The surface this binder covers is a patch of strands and loops on Activator of Hsp90 ATPase homolog 1-like protein, where prolines and aromatic rings lie among charged side chains. Every structure here is a model, so every effect on binding is computed rather than measured.

The target sequence is MEIPNITRHLQVPVPPDQAYTKFVYEINEWWPKAYTWSGEKLLNFRIHPAVNGLCTETGPNEFRCDWGRVIYITEGESIAFLWQIGPDRTPEPDPDKASEVFLHFFKESDQKTRIDFGHRHFARHGQKGGWYREAMNNPEGWDFILDKFIQYCSA

The starting binder is MSAYDDPDLTPEERELLERFERMKERIVERYGGRWPDGPPPMTPEEQRLLREVERRIFERIFRRR

The predicted pose of the binder on its target:
């Protein structure tokens, strides 16, 4: 049995270049701290917006951990990055064991963007890939995270 | 394909990967699979090992993809 992708379709009340900027460049402002290794002590949460750019978290005592790596990017339009967090919430630096998150930003109107969000290749995480996909697909997974993004765009 | 299948791994690099896998097991055991707020903090020793495997092994593997 193949593990199905997660897909979501979002609308946000900003133009596409702003939606893209808020997602990629301003992720530190909206990503929920409870969904990080550092928690409330998070110092920074960043995507470096270039192919091979690291997605990183920094925290106290010089803590640094990479949670992803950009594999495809078209500025203002789309981004894909490896998801390098394993099912046990430990770092997964092996790209062959990382799943993939991708987003595409489309103009809906002058002040609205439609976003296609996806998370695929959960089988790369190993025996727990199906469980991991189900965990991320429930309301406390991507729906919670993406709702924070939507709220950020709506403020 | 796993990094363990990389034909360019030296014996020292393979040992480093094995230490890293054991480190991940110890992190999970330390918290019993239940984590408080966020993932548990890594010790300075664990952080050094993670950085070492990234620098010596996984950056090389990623660049070849």
């Amino acid at each position: 049995m193949e593990i199905p992708n997660i897909t979501r379709h979002l609308q946000v009340p900003v133009p596409p270049d702003q939606a893209y900027t808020k997602f990629v460049y301003e992720i530190n402002e909206w990503w929920p701290k409870a969904y990080t290794w550092s928690g409330e002590k998070l110092l920074n949460f960043r995507i470096h917006p270039a192919v091979n750019g690291l997605c990183t978290e920094t925290g106290p005592n010089e803590f640094r951990c990479d949670w992803g790596r950009v594999i495809y990017i078209t500025e203002g339009e789309s981004i894909a990055f490896l998801w390098q967090i394993g099912p046990d919430r430990t770092p997964e630096p092996d790209p062959d064991k990382a799943s993939e998150v991708f987003l595409h930003f489309f103009k809906e109107s002058d002040q609205k963007t439609r976003i296609d969000f996806g998370h695929r290749h959960f089988a790369r995480h190993g025996q727990k890939g199906g469980w991991y996909r189900e965990a991320m697909n429930n309301p406390e997974g991507w729906d919670f995270i993406l709702d924070k993004f939507i709220q950020y765009c709506s403020a | 394909m796993s990094a363990y299948d990389d034909p360019d791994l030296t014996p020292e690099e393979r040992e480093l990967l094995e230490r890293f896998e054991r480190m991940k097991e110890r992190i999970v055991e330390r918290y019993g699979g239940r984590w408080p707020d966020g993932p548990p903090p890594m010790t300075p020793e664990e952080q050094r090992l993670l950085r070492e495997v990234e620098r010596r092994i996984f950056e090389r593997i990623f660049r070849r993809r």

The binder's first helix lies against the target loop running from Asp88 to Pro93. Its second helix crosses target Phe63, Asp66 and Arg69, and the loop between the helices reaches target Trp37 and Arg89.

Following p.Phe20Pro, our first candidate is predicted to bind much more weakly than the starting design. Binder Phe20 rests on target Pro93, and with proline there the model cannot place the binder reliably. Proline removes the aromatic face and probably also disturbs the first helix.

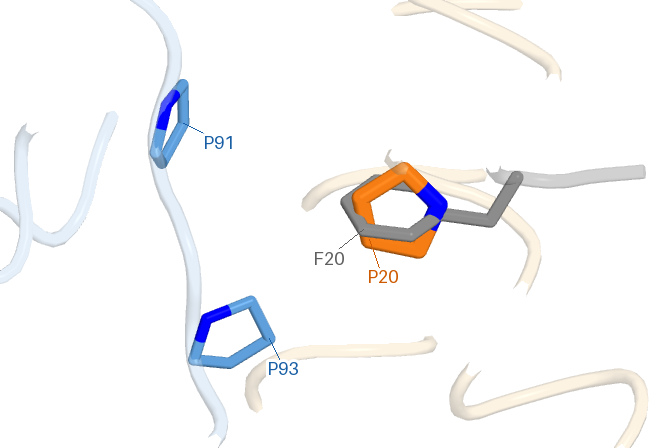
The p.Phe20Pro replacement near target Pro91 and Pro93, with the old side chain gray, the new one orange and target residues blue. Throughout, dashed lines are the polar contacts of just the one model drawn; some don't hold up in repeat predictions, and the text doesn't count them.

Next comes p.Pro39Met + p.Gln47Tyr, probably a looser binder than the start. Binder Pro39 lies against target Thr36 and Trp37, and Gln47 against target Phe63. The candidate has no dependable bound arrangement, and we cannot say whether the less rigid loop or the bulkier helix residue is responsible.

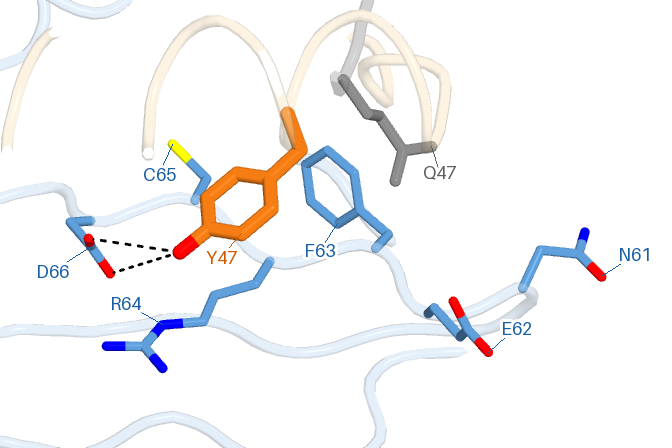
The p.Gln47Tyr replacement beside target Phe63 and Arg64.

The p.Glu59Thr + p.Phe62His candidate is judged worse in predicted binding. Binder Glu59 forms a salt bridge with target Arg69, though it also sits near the like-charged Asp66, while Phe62 covers target Asn52, Arg69, Leu82 and Pro95. Removing the charge and making the ring more polar leaves the placement uncertain, and either could contribute.

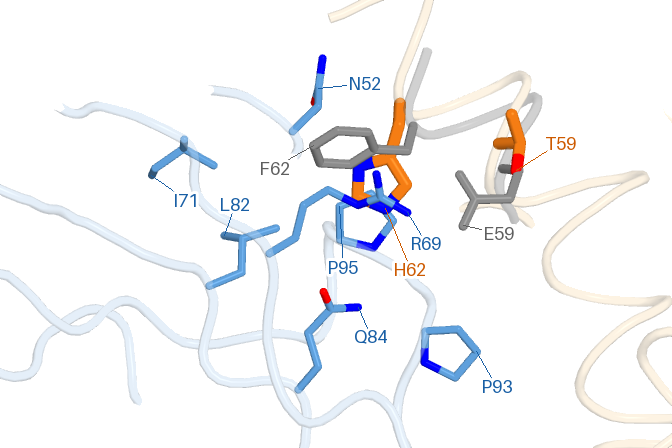
The p.Glu59Thr + p.Phe62His replacements near target Asn52, Arg69, Leu82 and Pro95.

The binder with p.Met42Asn is predicted to underperform the start. Binder Met42 reaches from the loop to target Phe63 and Pro91, and with asparagine no convincing complex emerges. A short polar amide is presumably a poor substitute for a flexible, greasy chain between these rings.

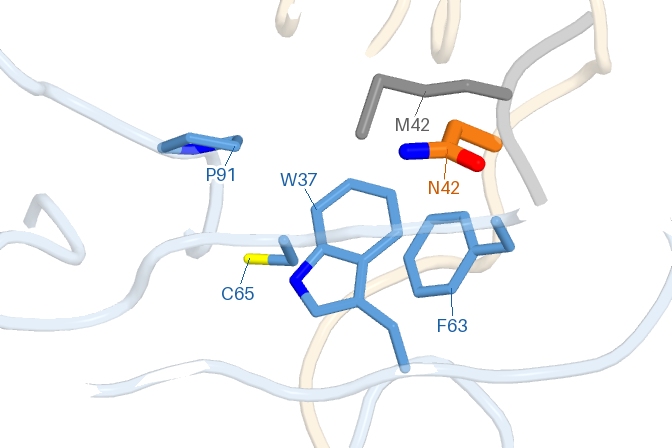
The p.Met42Asn replacement among target Trp37, Phe63 and Pro91.

Following p.Trp35Tyr + p.Pro40Val, the binder is predicted to hold the target more strongly. Binder Trp35 leans on target Arg89, whereas the tyrosine meets target Pro87, Asp88 and Lys128. Val40 grazes target Trp37 and Arg89, where the proline had no lasting contact.

The whole binder shifts, bringing its Pro36 onto target Arg89 and its Pro39 onto the target's own Tyr35, while giving up the Glu59 salt bridge and Phe62's contact with target Leu82. A better-seated loop may explain the gain. We carry both replacements forward as the best design so far.

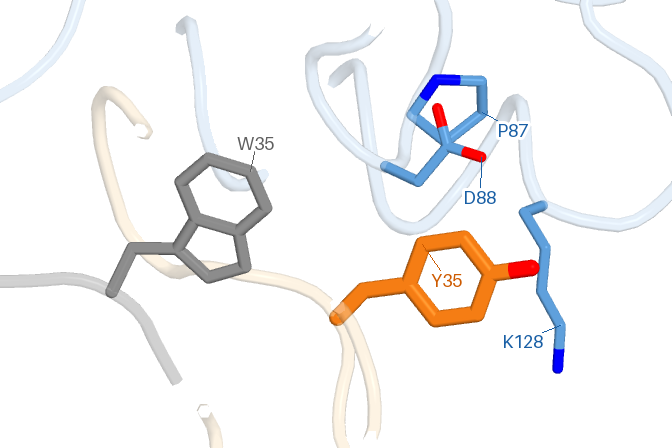
The p.Trp35Tyr replacement near target Pro87, Asp88 and Lys128, with the old binder laid onto the new pose.

Now consider p.Lys24Arg, probably looser than the best design so far. Binder Lys24 touches target Thr90. Arginine keeps that contact and adds a backbone hydrogen bond to target Pro91 and a salt bridge with Glu92, and the binder moves, recovering the Glu59 salt bridge. But the arginine also approaches positively charged target Lys97, and that repulsion or the movement may outweigh the new bonds.

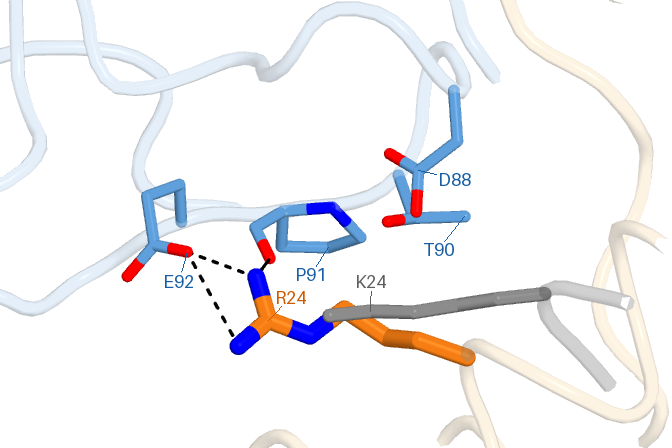
The p.Lys24Arg replacement beside target Thr90, Pro91 and Glu92.

The p.Tyr35Trp candidate is judged worse in modeled binding. Tryptophan retains the tyrosine's contacts with target Pro87, Asp88 and Lys128 and also touches Trp131, so the contacts don't explain the loss. This reversal does isolate binder position 35: with Val40 present, the predictions prefer tyrosine.

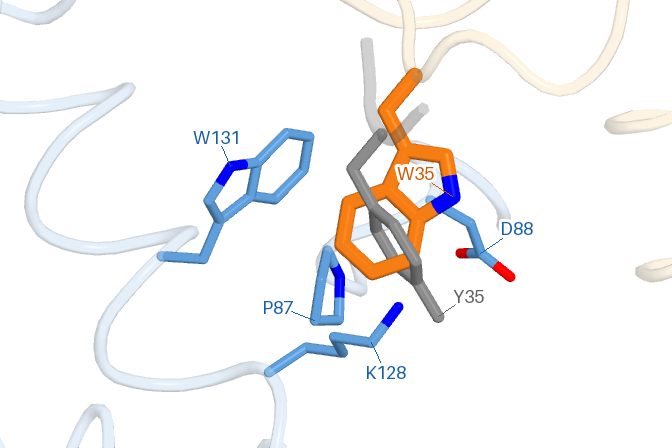
The p.Tyr35Trp replacement among target Pro87, Asp88, Lys128 and Trp131.

The binder with p.Ile57Val is predicted to outbind the best design so far. Neither side chain holds a steady contact with the target in this comparison. Removing a carbon might let the second helix settle differently, but that is conjecture. We keep Val57.

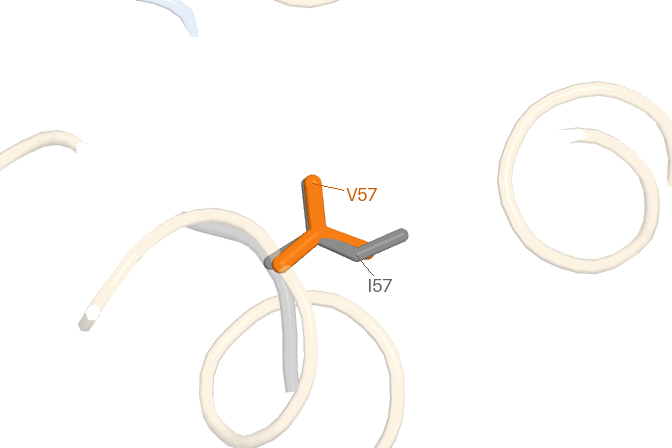
The p.Ile57Val replacement, with the old binder laid onto the new pose and no target residue close enough to draw.

Following p.Ala3Val, predicted binding is much weaker. The backbone of binder Ala3 makes a hydrogen bond to target Asp94, and with valine the binder finds no trustworthy position. Valine has the same backbone groups, so perhaps its branched side chain hinders their close approach.

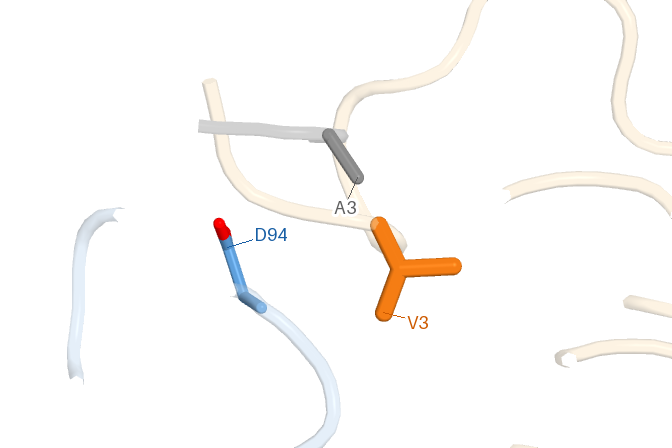
The p.Ala3Val replacement beside target Asp94.

Then we have p.Tyr4Phe + p.Tyr35Lys, probably looser than the best design so far. Binder Tyr4 brushes target Lys97, a contact phenylalanine does not sustain. Binder Tyr35 here touches target Pro87, Asp88, Lys128 and Trp131, but lysine keeps only Trp131, while binder Asp37 picks up target Glu140. Losing the ring's broad surface is a plausible cost, though the hydroxyl at position 4 may matter too.

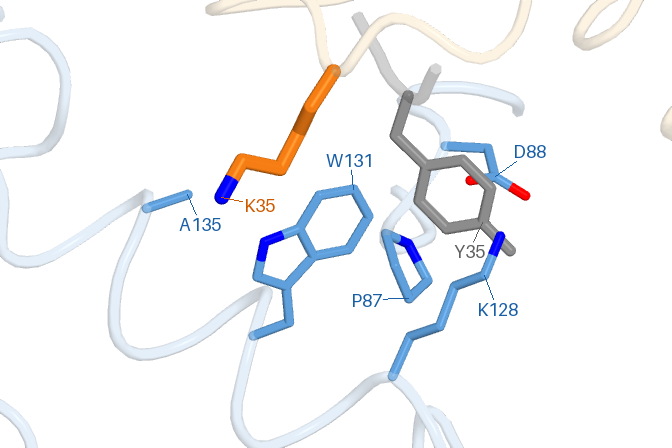
The p.Tyr35Lys replacement near target Pro87, Asp88, Lys128 and Trp131.

The p.Met1Phe + p.Glu54Pro candidate is judged far worse in predicted binding. Binder Met1 makes a backbone hydrogen bond to target Asp96, and Glu54 sits near target Asp66. Although proline removes that like-charge pairing, the model cannot settle on a complex. A disrupted second helix is a reasonable suspect, but the replacements are not tested separately.

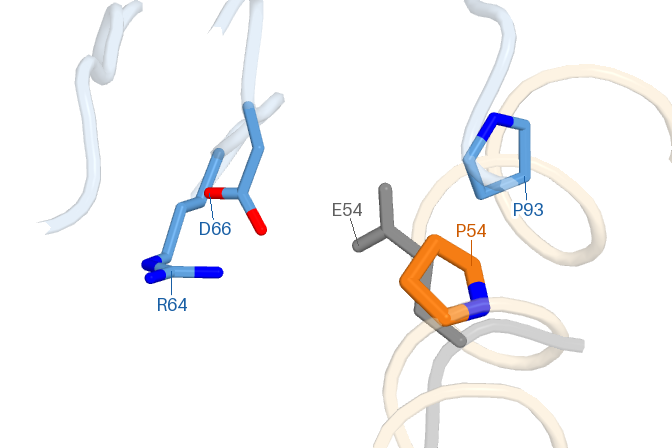
The p.Glu54Pro replacement near target Arg64, Asp66 and Pro93, with the variant laid onto the earlier design's pose.

The binder with p.Gln47Arg + p.Phe62Asn is expected to fall far short of the best design so far. Arg47 keeps glutamine's contact with target Phe63, but Asn62 only skims target Arg69, Pro93 and Pro95, where the ring rested on Arg69 and Pro95. Binder Val28 leaves target Asp88, and binder Arg51 nears target Arg64. Both lost packing and crowded positive charge could contribute.

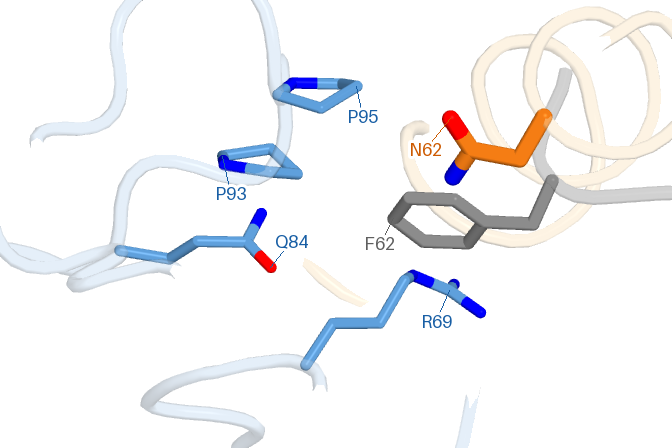
The p.Phe62Asn replacement near target Arg69, Pro93 and Pro95.

Following p.Arg51Pro, the binder is predicted to bind more weakly. Binder Arg51 donates a hydrogen bond to the backbone of target Glu62; proline cannot, and touches Phe63 instead. Binder Phe20 slides from target Pro93 to Thr90 and Pro91, Met23 meets Thr90, and Met1 and Ala3 lose their backbone hydrogen bonds. Such distant changes suggest that the proline alters how both helices sit.

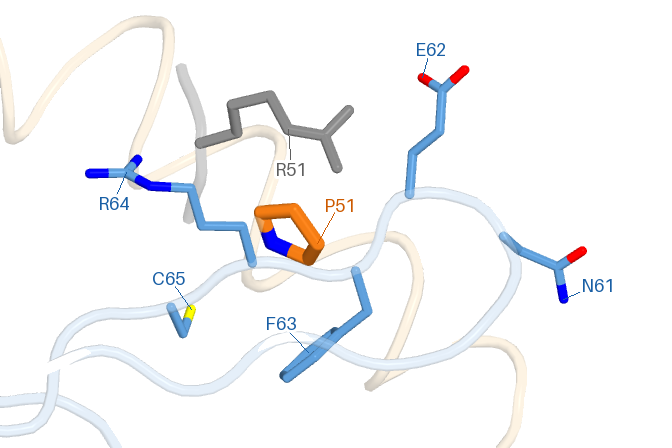
The p.Arg51Pro replacement beside target Glu62, Phe63 and Arg64.

We turn to p.Gln47Asn + p.Phe58Val, probably tighter than the best design so far. The shorter amide at binder position 47 still touches target Phe63 and adds a hydrogen bond to the backbone of Arg64. Val58 gives up the ring's contacts with target Pro93 and Asp94 and just reaches Arg69.

Meanwhile, binder Glu54 gains a salt bridge with target Arg64 and settles against Asp66, hydrogen bonding to its backbone, although binder Arg65 loses its salt bridge with target Asp96. Together, the smaller residues may let the helix approach the strand more closely. Both stay.

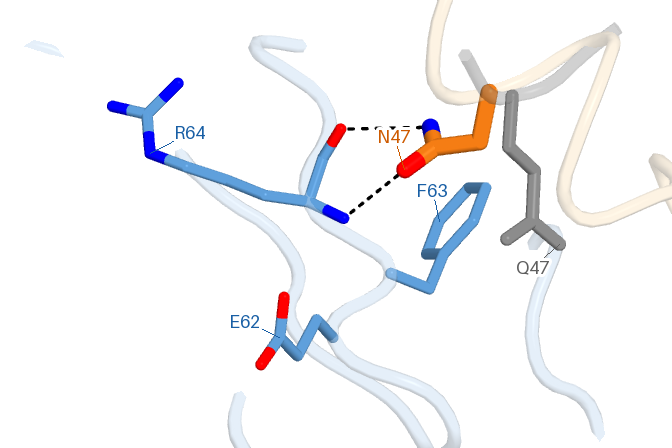
The p.Gln47Asn replacement beside target Glu62, Phe63 and Arg64.

The p.Leu50Phe + p.Phe62Val candidate is judged far worse in computed binding. Binder position 62 now has no steady target contact with either residue. Phe50 keeps leucine's contacts with target Cys65 and Pro91 and adds Pro93. However, binder Glu54 loses its salt bridge and backbone hydrogen bond as it moves onto target Pro93, and binder Glu21 nears target Glu92. The larger ring may wedge the helix away, though Val62 cannot be ruled out.

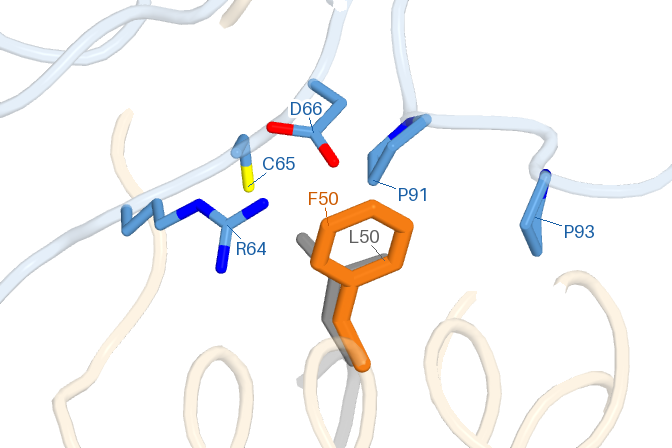
The p.Leu50Phe replacement among target Cys65, Pro91 and Pro93.

The binder with p.Tyr35Leu + p.Asn47Gln is predicted to trail the best design so far by a wide margin. Binder Tyr35 lies against target Lys128 and Trp131, and Asn47 touches target Phe63 and bonds to the Arg64 backbone. With both replaced, the placement becomes unreliable. Glutamine is tolerated in earlier designs, but this pairing cannot assign the loss to leucine alone.

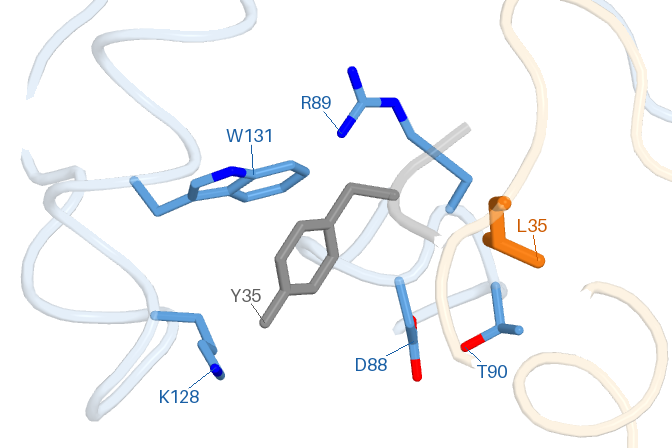
The p.Tyr35Leu replacement near target Asp88, Lys128 and Trp131, with the variant laid onto the earlier design's pose.

Following p.Tyr31Asn, predicted binding is stronger. Neither residue steadily touches the target, so the effect is presumably indirect. Binder Pro36 moves from target Arg89 to Asp88, Glu54 gains target Cys65, and Glu21 approaches the like-charged target Glu92. Binder Ile27 and Val28 release target Thr90 and Asp88. These mixed changes offer no clear explanation. We keep Asn31.

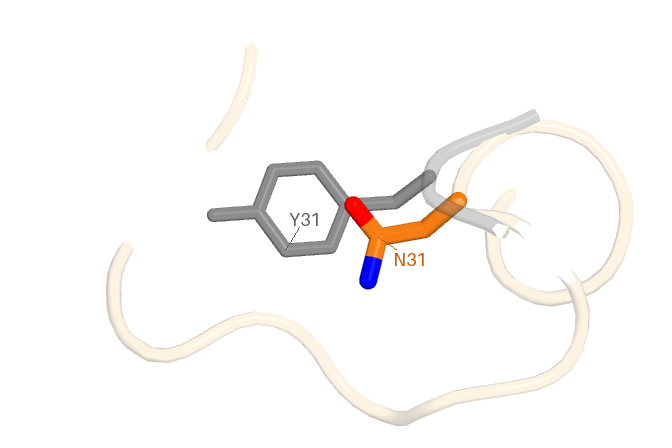
The p.Tyr31Asn replacement, with no target residue close enough to draw.

That gives us the best design overall, p.Tyr31Asn + p.Trp35Tyr + p.Pro40Val + p.Gln47Asn + p.Ile57Val + p.Phe58Val, with a confidently modeled interface and far better predicted binding than the start.

Its sequence is MSAYDDPDLTPEERELLERFERMKERIVERNGGRYPDGPVPMTPEENRLLREVERRVVERIFRRR

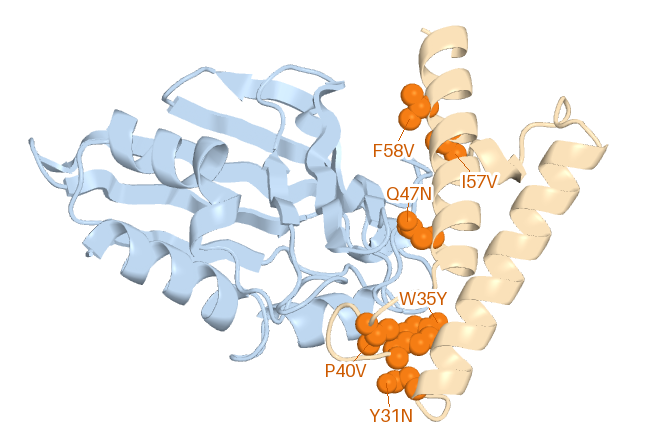
The final complex, with the target pale blue, the binder pale orange and side chains that differ from the start as orange spheres.

So what does this target want? The predictions favor nonpolar cover for its prolines: binder Phe20, Leu50, Val53 and Val57 gather around target Pro93, and Ile61 meets Pro95. In the binder's central loop, they favor tyrosine at 35 against target Pro87, Asp88, Lys128 and Trp131, with Pro39 and the greasy Met42 at target Trp37.

Along the target's strand, they favor polar side chains that reach its backbone: binder Asn47 to target Arg64, Arg51 to Glu62, and Glu54 to Asp66, with Glu54 also pairing with the Arg64 charge. On the target's acidic loop, they favor a small residue at binder position 3 beside Asp94, flanked by hydrogen-bonding Ser2 and Tyr4, and lysine over arginine at 24 beside Glu92.

The predictions discourage prolines at the helical positions tried and extra bulk at 3, 35 and possibly 47 and 50. Every replacement carried forward is to a similar-sized or smaller residue, suggesting that this surface rewards a close fit more than added contacts.